# Side-chain changes in a minibinder against a Citreimonas salinaria response regulator

The target is a response regulator receiver domain-containing protein from Citreimonas salinaria.

Target sequence: MRNVGTTSVLILDDEVIVALDLAQTVEDAGFSVSGPFHAAAPALQAIEQAPPRAAILDVNLGGQKTSRDVAALLSDMDVPFIFLTGYDVSGSDVLEAFPAVERVSKPVDMVGLIGWVQKTVVR

Starting binder: MSEEERERRRRDELEILRRLRRIYRRRFREGRMTADDLLRFLRLVIEFHSNPPIVAEFARMVFEILASR

Structure prediction before any mutation:
Amino acid sequence: MRNVGTTSVLILDDEVIVALDLAQTVEDAGFSVSGPFHAAAPALQAIEQAPPRAAILDVNLGGQKTSRDVAALLSDMDVPFIFLTGYDVSGSDVLEAFPAVERVSKPVDMVGLIGWVQKTVVR
Amino acid sequence: MSEEERERRRRDELEILRRLRRIYRRRFREGRMTADDLLRFLRLVIEFHSNPPIVAEFARMVFEILASR
């Protein structure tokens, strides 16, 4: 089911429960989901095959891995994205590399996040 | 991660599970989600999620939904 065919929102988060919650919320808002992905490599492959209209990226992907490379690719392609930050308030080198990119801390305010998606992909 | 941050995470994860239980049960009852979908999600949670109590709760949710039909 997808009402906008090519309007997809990519989701990358190694915490599967959070990723499933995000996917359900994005789908309920009327958008399709690319993923959700739990590691950077499959997300990069999906972006190269079919760029999404927007993306939601957790900064940390476990094992000291981050979404930096995914963010860099999306930035190079002018695809808008938003960062999810962890339950702590600590900063990250990834966030410093992309200072203009909006960020949302966990627990995710789903109303605010969907508002961002709607503004970003419908325009 | 501080103990306060771990508790915020646990509380959020439990709230997420409550939402997913409600949504997946509805979709399953309406035929918009299959048993194969639920089992695929469970496999992903088992394989990638690091918190065993949350994995157990997700599994309980899946089996309760499958048994409710």

All structures and binding effects here are computational predictions, with no experimental measurements behind them.

## 1. E to D at position 13

Binder E13, in helix 1, has no consistent contact with the target. Shortening it to aspartate is strongly disfavored by the calculation, so the starting design remains the current lead.

D13 makes no lasting contact either, but binder R8 loses its hydrogen bond to the backbone of target Y87. Aspartate suits helices less well than glutamate, so the cost may come from disturbing helix 1.

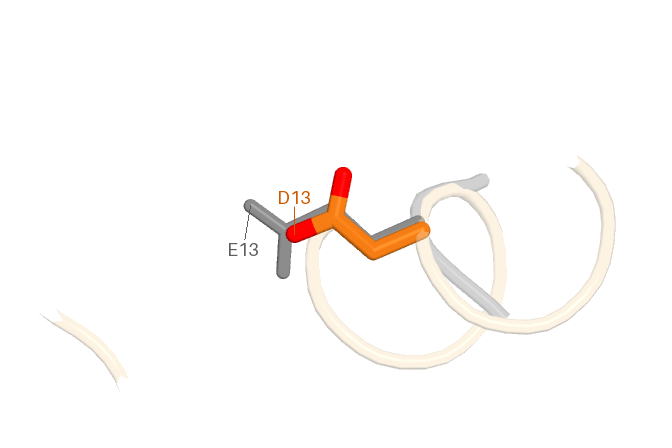
E to D at position 13, with the old side chain gray and the new one orange; target residues, blue in these close-ups, are too distant to appear here. Throughout, dashed lines are the polar contacts of just the one model drawn; the text follows the consensus of the predictions, so the two can differ.

## 2. D to T at position 12

Binder D12, in helix 1, hydrogen bonds to target Y87 and rests against both Y87 and P107, which lie in loops. Threonine here is predicted to weaken binding substantially.

T12 keeps only the P107 contact. Its hydroxyl sits on a short, branched side chain and probably cannot reach the tyrosine as the carboxylate does.

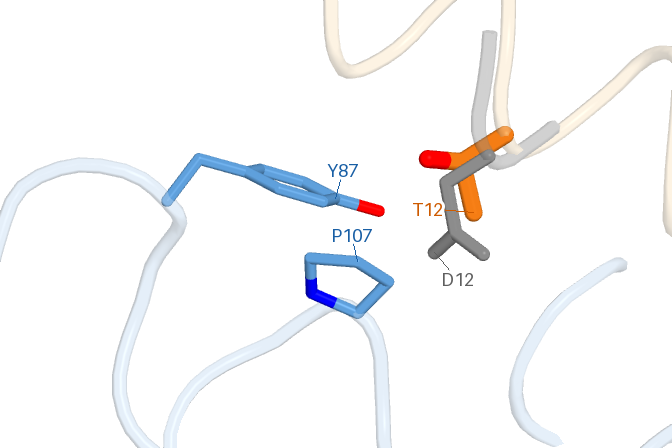
D to T at position 12, with target Y87 and P107.

## 3. L to F at position 20

The binder's L20, in helix 1, lies against the target's own L20, also helical. The phenylalanine variant scores far below the current lead.

F20 touches target D21 as well as L20. Elsewhere, binder V45 shifts from target V16 to I17, and binder R27 loses its salt bridge to target E27. The ring may be too bulky for this spot, and it brings nonpolar surface up against a carboxylate.

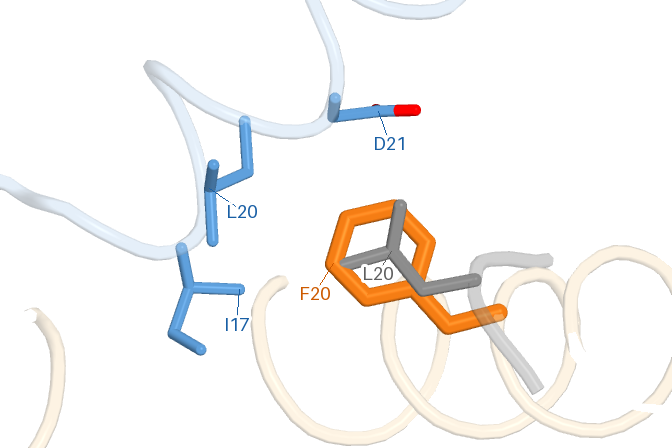
L to F at position 20, with target I17, L20 and D21.

## 4. D to N at position 12

This change swaps the aspartate that contacts target Y87 and P107 for its neutral amide counterpart. Predicted binding is essentially unchanged, and the current lead stays.

N12 preserves the hydrogen bond to Y87 and the packing against Y87 and P107. Taken with the threonine result, this suggests that shape and hydrogen bonding matter more here than negative charge.

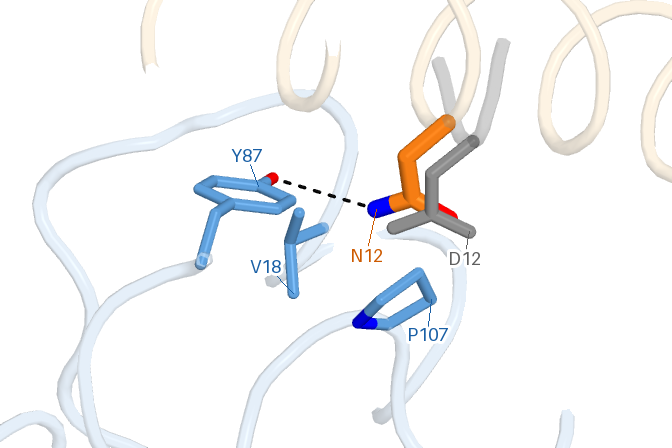
D to N at position 12, with target V18, Y87 and P107.

## 5. R to Q at position 8

Binder R8, early in helix 1, donates a hydrogen bond to the backbone of target Y87. Replacing it with glutamine is computed to be unfavorable.

Q8 leans on Y87 without making that bond. The likely explanation is that modest packing from a shorter polar side chain does not repay what is lost.

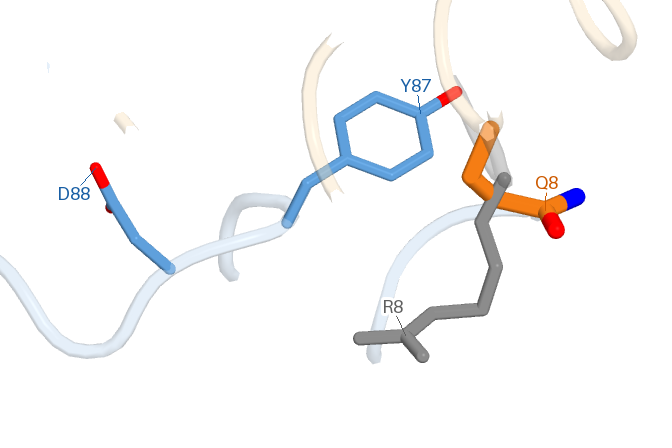
R to Q at position 8, with target Y87 and D88.

## 6. L to E at position 17

Binder L17 sits in helix 1 and does not reliably touch the target. With glutamate in its place, the design scores below the current lead.

E17 finds no partner, while nonpolar contacts fall away: binder L20 with target L20, binder V45 with target V16, and binder I54 with target I17. The leucine may support the surrounding hydrophobic surface, a job poorly suited to a charged group.

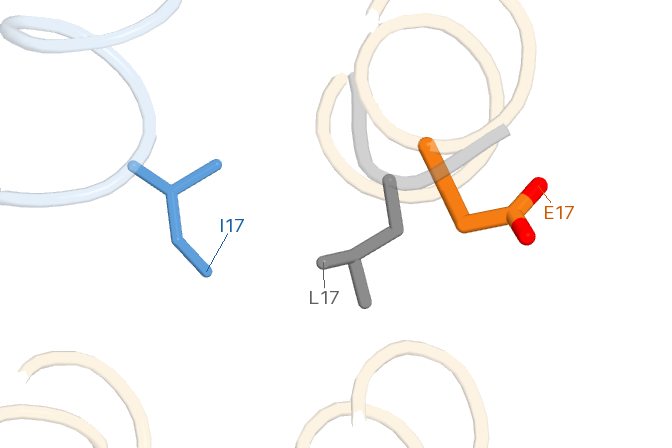
L to E at position 17, with target I17.

## 7. R to D at position 27

Binder R27, toward the end of helix 1, forms salt bridges with target E27 and D28 and a hydrogen bond with target Q24. Reversing its charge makes little difference to the calculation, and the change is not adopted.

D27 merely grazes Q24, and the salt bridges are gone. They apparently add little, perhaps because water competes well for charged groups at the edge of an interface.

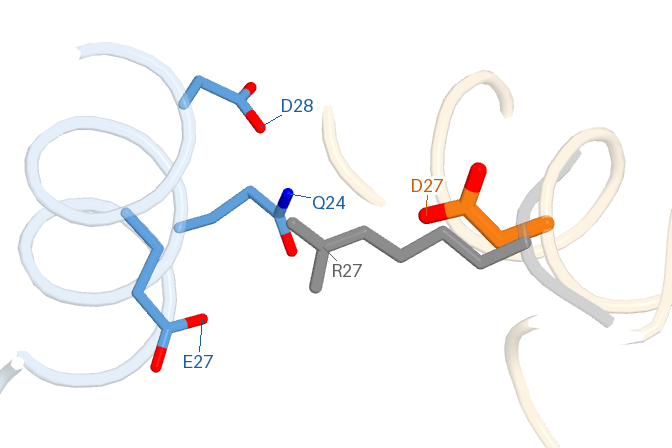
R to D at position 27, with target Q24, E27 and D28.

## 8. I to V at position 16

Binder I16, in the middle of helix 1, nestles against I17, V18 and D21 on a target helix. Trimming it to valine is predicted to weaken binding sharply.

V16 of the binder still meets I17 and D21 but no longer reaches V18, and binder R8 loses its hydrogen bond to the target backbone. The missing carbon probably leaves a gap in a closely fitted patch.

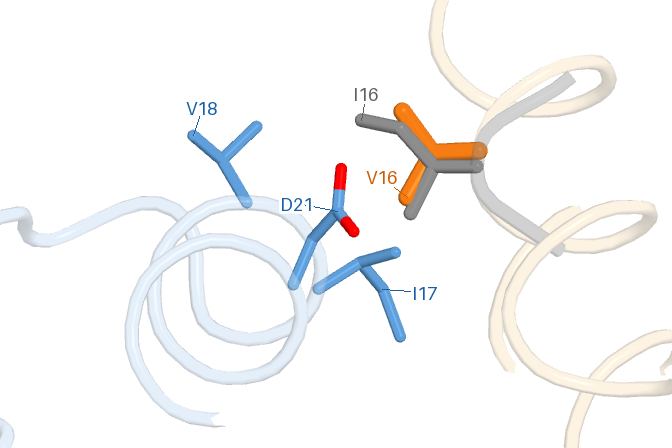
I to V at position 16, with target I17, V18 and D21.

## 9. R to L at position 19

Binder R19, in helix 1, makes a salt bridge with target D21. The calculation heavily disfavors leucine at this position.

The variant yields no trustworthy bound arrangement, so its contacts cannot be described. Leucine cannot pair with a carboxylate, and it plausibly leaves D21 uncompensated beside the nonpolar contact made by binder I16.

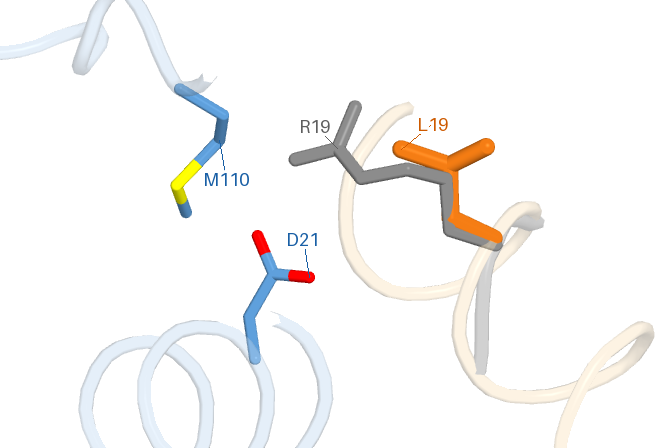
R to L at position 19, with the variant laid onto the earlier design's pose beside target D21 and M110.

## 10. L to A at position 44

Binder L44, in helix 2, only brushes target V16 and H38. Cutting it back to alanine is predicted to strengthen binding, and this variant becomes the current lead.

Despite its smaller size, A44 packs against V16, and binder F48 gains contact with target H38. The leucine may have been holding the surfaces apart. Alanine, which is also a good helix former, would let helix 2 settle closer.

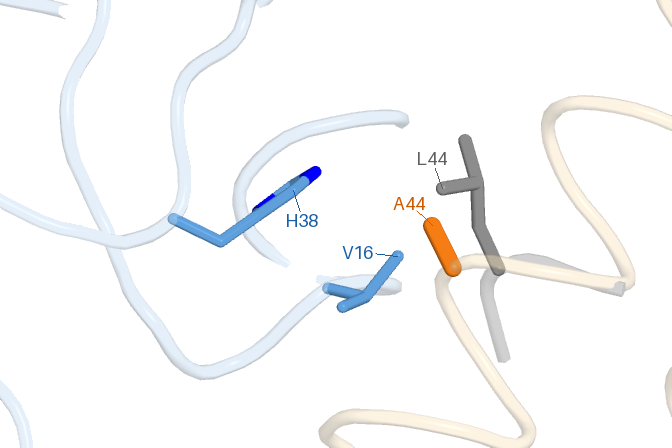
L to A at position 44, with target V16 and H38.

## 11. I to L at position 16

In the current lead, now carrying A44, binder I16 still contacts target I17, V18 and D21. Its isomer leucine is computed to be highly unfavorable.

L16 touches the same residues, although binder E13 loses a contact it has with target I17 in the current lead. The contacts alone do not account for so large a drop. Since valine also fares badly, the site seems to need both the size and the branching pattern of isoleucine.

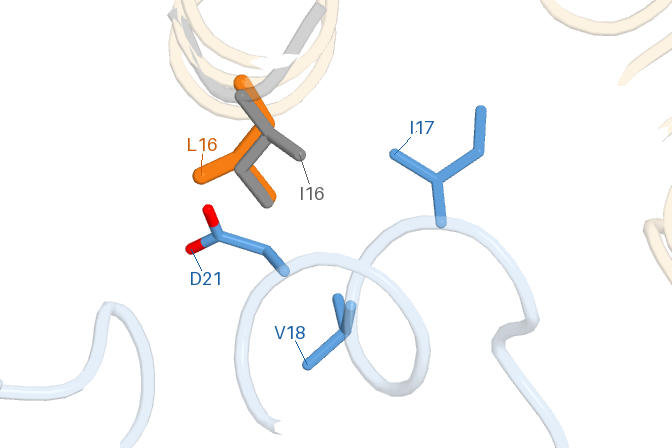
I to L at position 16, with target I17, V18 and D21.

## 12. F to E at position 41

Binder F41, in helix 2, covers target L20. A change to glutamate is disfavored by the calculation.

E41 hardly reaches the leucine. Binder H49 picks up hydrogen bonds to the backbone of target V16 and I17, while binder R27 loses its salt bridge to target D28. The new bonds apparently cannot make up for replacing a hydrophobic cover with a charge.

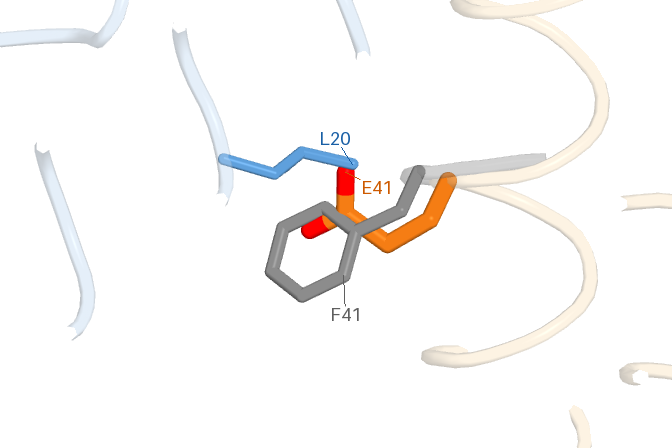
F to E at position 41, with target L20.

## 13. D to Q at position 12

Binder D12 in the current lead hydrogen bonds to target Y87 and sits against target P107. Glutamine at this position scores well below the current lead.

Q12 keeps the hydrogen bond but loses P107. Binder R9 also comes off Y87, and binder A44 off target V16. Glutamine is one methylene longer than the tolerated asparagine, so the position probably needs a side chain that can bond to the tyrosine while staying tucked against the proline.

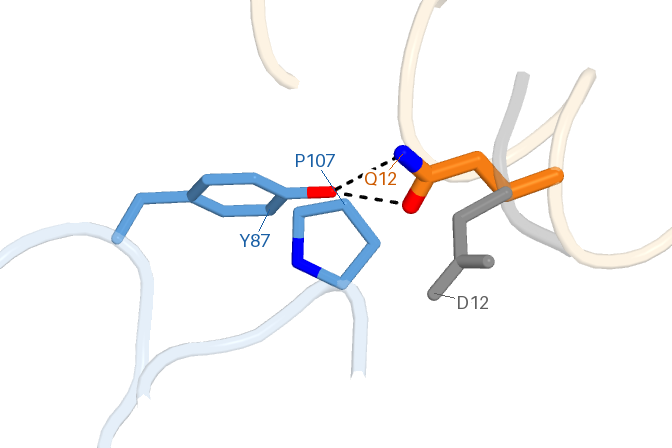
D to Q at position 12, with target Y87 and P107.

## 14. R to K at position 19

Here lysine replaces the binder arginine that pairs with target D21, keeping the positive charge. The change is predicted to weaken binding.

K19 still forms the salt bridge, so the contacts offer no clear cause. Arginine's flat guanidinium group can engage both oxygens of a carboxylate, which may make it a better partner than lysine's amine.

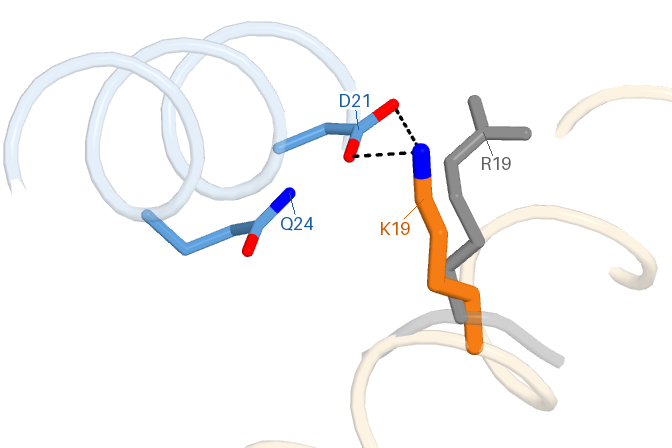
R to K at position 19, with target D21 and Q24.

## 15. R to L at position 19

Leucine is now tested in the A44 background, where binder R19 retains its salt bridge to target D21. The result is computed to be very unfavorable.

Once more, no reliable complex emerges. The order of arginine, then lysine, then leucine suggests that positive charge is important here and that its geometry matters too.

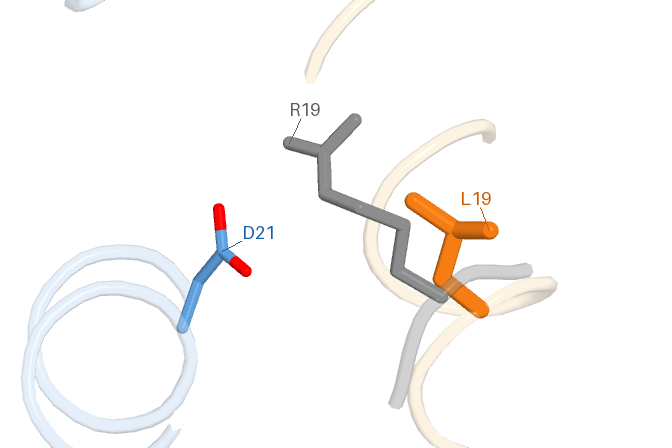
R to L at position 19, with target D21.

## 16. F to E at position 48

Binder F48, at the end of helix 2, lies against target V16 and H38. Substituting glutamate is strongly disfavored by the calculation.

E48 hydrogen bonds to the backbone of V16 and touches target V16 and E15, but it loses H38. Giving up aromatic packing and placing a negative charge beside E15 probably cost much more than the hydrogen bond returns.

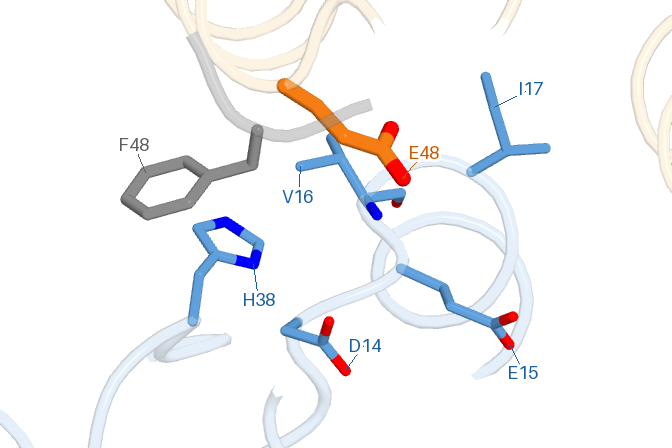
F to E at position 48, with target D14, E15, V16, I17 and H38.

## 17. R to M at position 8

In the current lead, binder R8 makes only glancing contact with target Y87 and lacks the backbone hydrogen bond seen at the start. Methionine is favored by the calculation, and the variant takes over as the current lead.

M8 packs against both Y87 and P107. A flexible nonpolar side chain likely suits these rings better than a loosely held arginine. Glutamine, tested in the starting design, is polar and contacts only the tyrosine, which may explain the different outcome.

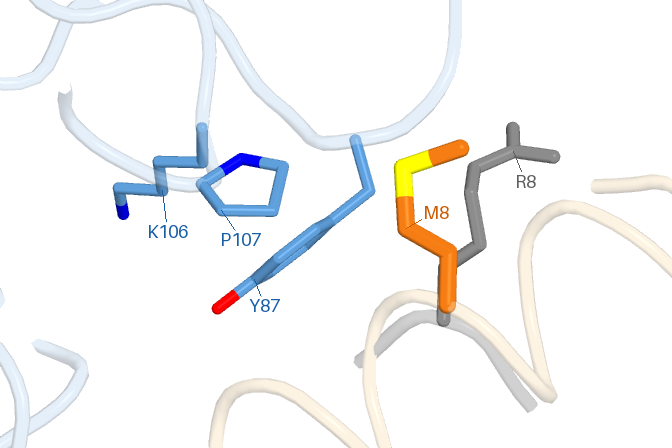
R to M at position 8, with target Y87, K106 and P107.

## The resulting design

The best design carries L to A at position 44 and R to M at position 8. It scores far above the starting binder, and its interface is predicted with confidence.

Final binder: MSEEEREMRRRDELEILRRLRRIYRRRFREGRMTADDLLRFLRAVIEFHSNPPIVAEFARMVFEILASR

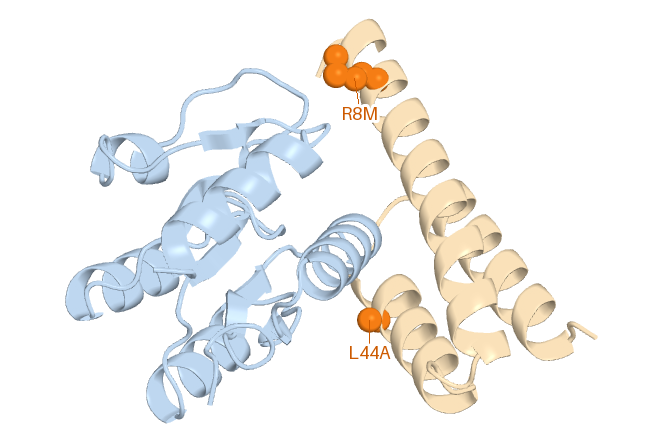
The final complex, with the target pale blue, the binder pale orange and the side chains that differ from the start as orange spheres.

## What the predictions favor against this target

The predictions favor close nonpolar packing over the target's helical V16, I17, V18 and L20. On the binder, that means isoleucine at 16, leucine at 20, phenylalanine at 41 and 48, and a small alanine at 44. Binder V45, I54 and F58 also contact this patch, but their importance is untested.

At target Y87 and P107, the preferred partners are methionine at binder position 8 and a compact hydrogen-bonding residue at 12, either aspartate or, in the starting background, asparagine. Target D21 is best matched by arginine at binder position 19, whereas the salt bridges from binder position 27 appear dispensable.

The calculations argue against acidic replacements at binder positions 17, 41 and 48, extra bulk at 20, and loss of the positive charge at 19. Even conservative swaps deserve caution: aspartate at 13, glutamine at 12, and valine or leucine at 16 all carry large predicted penalties.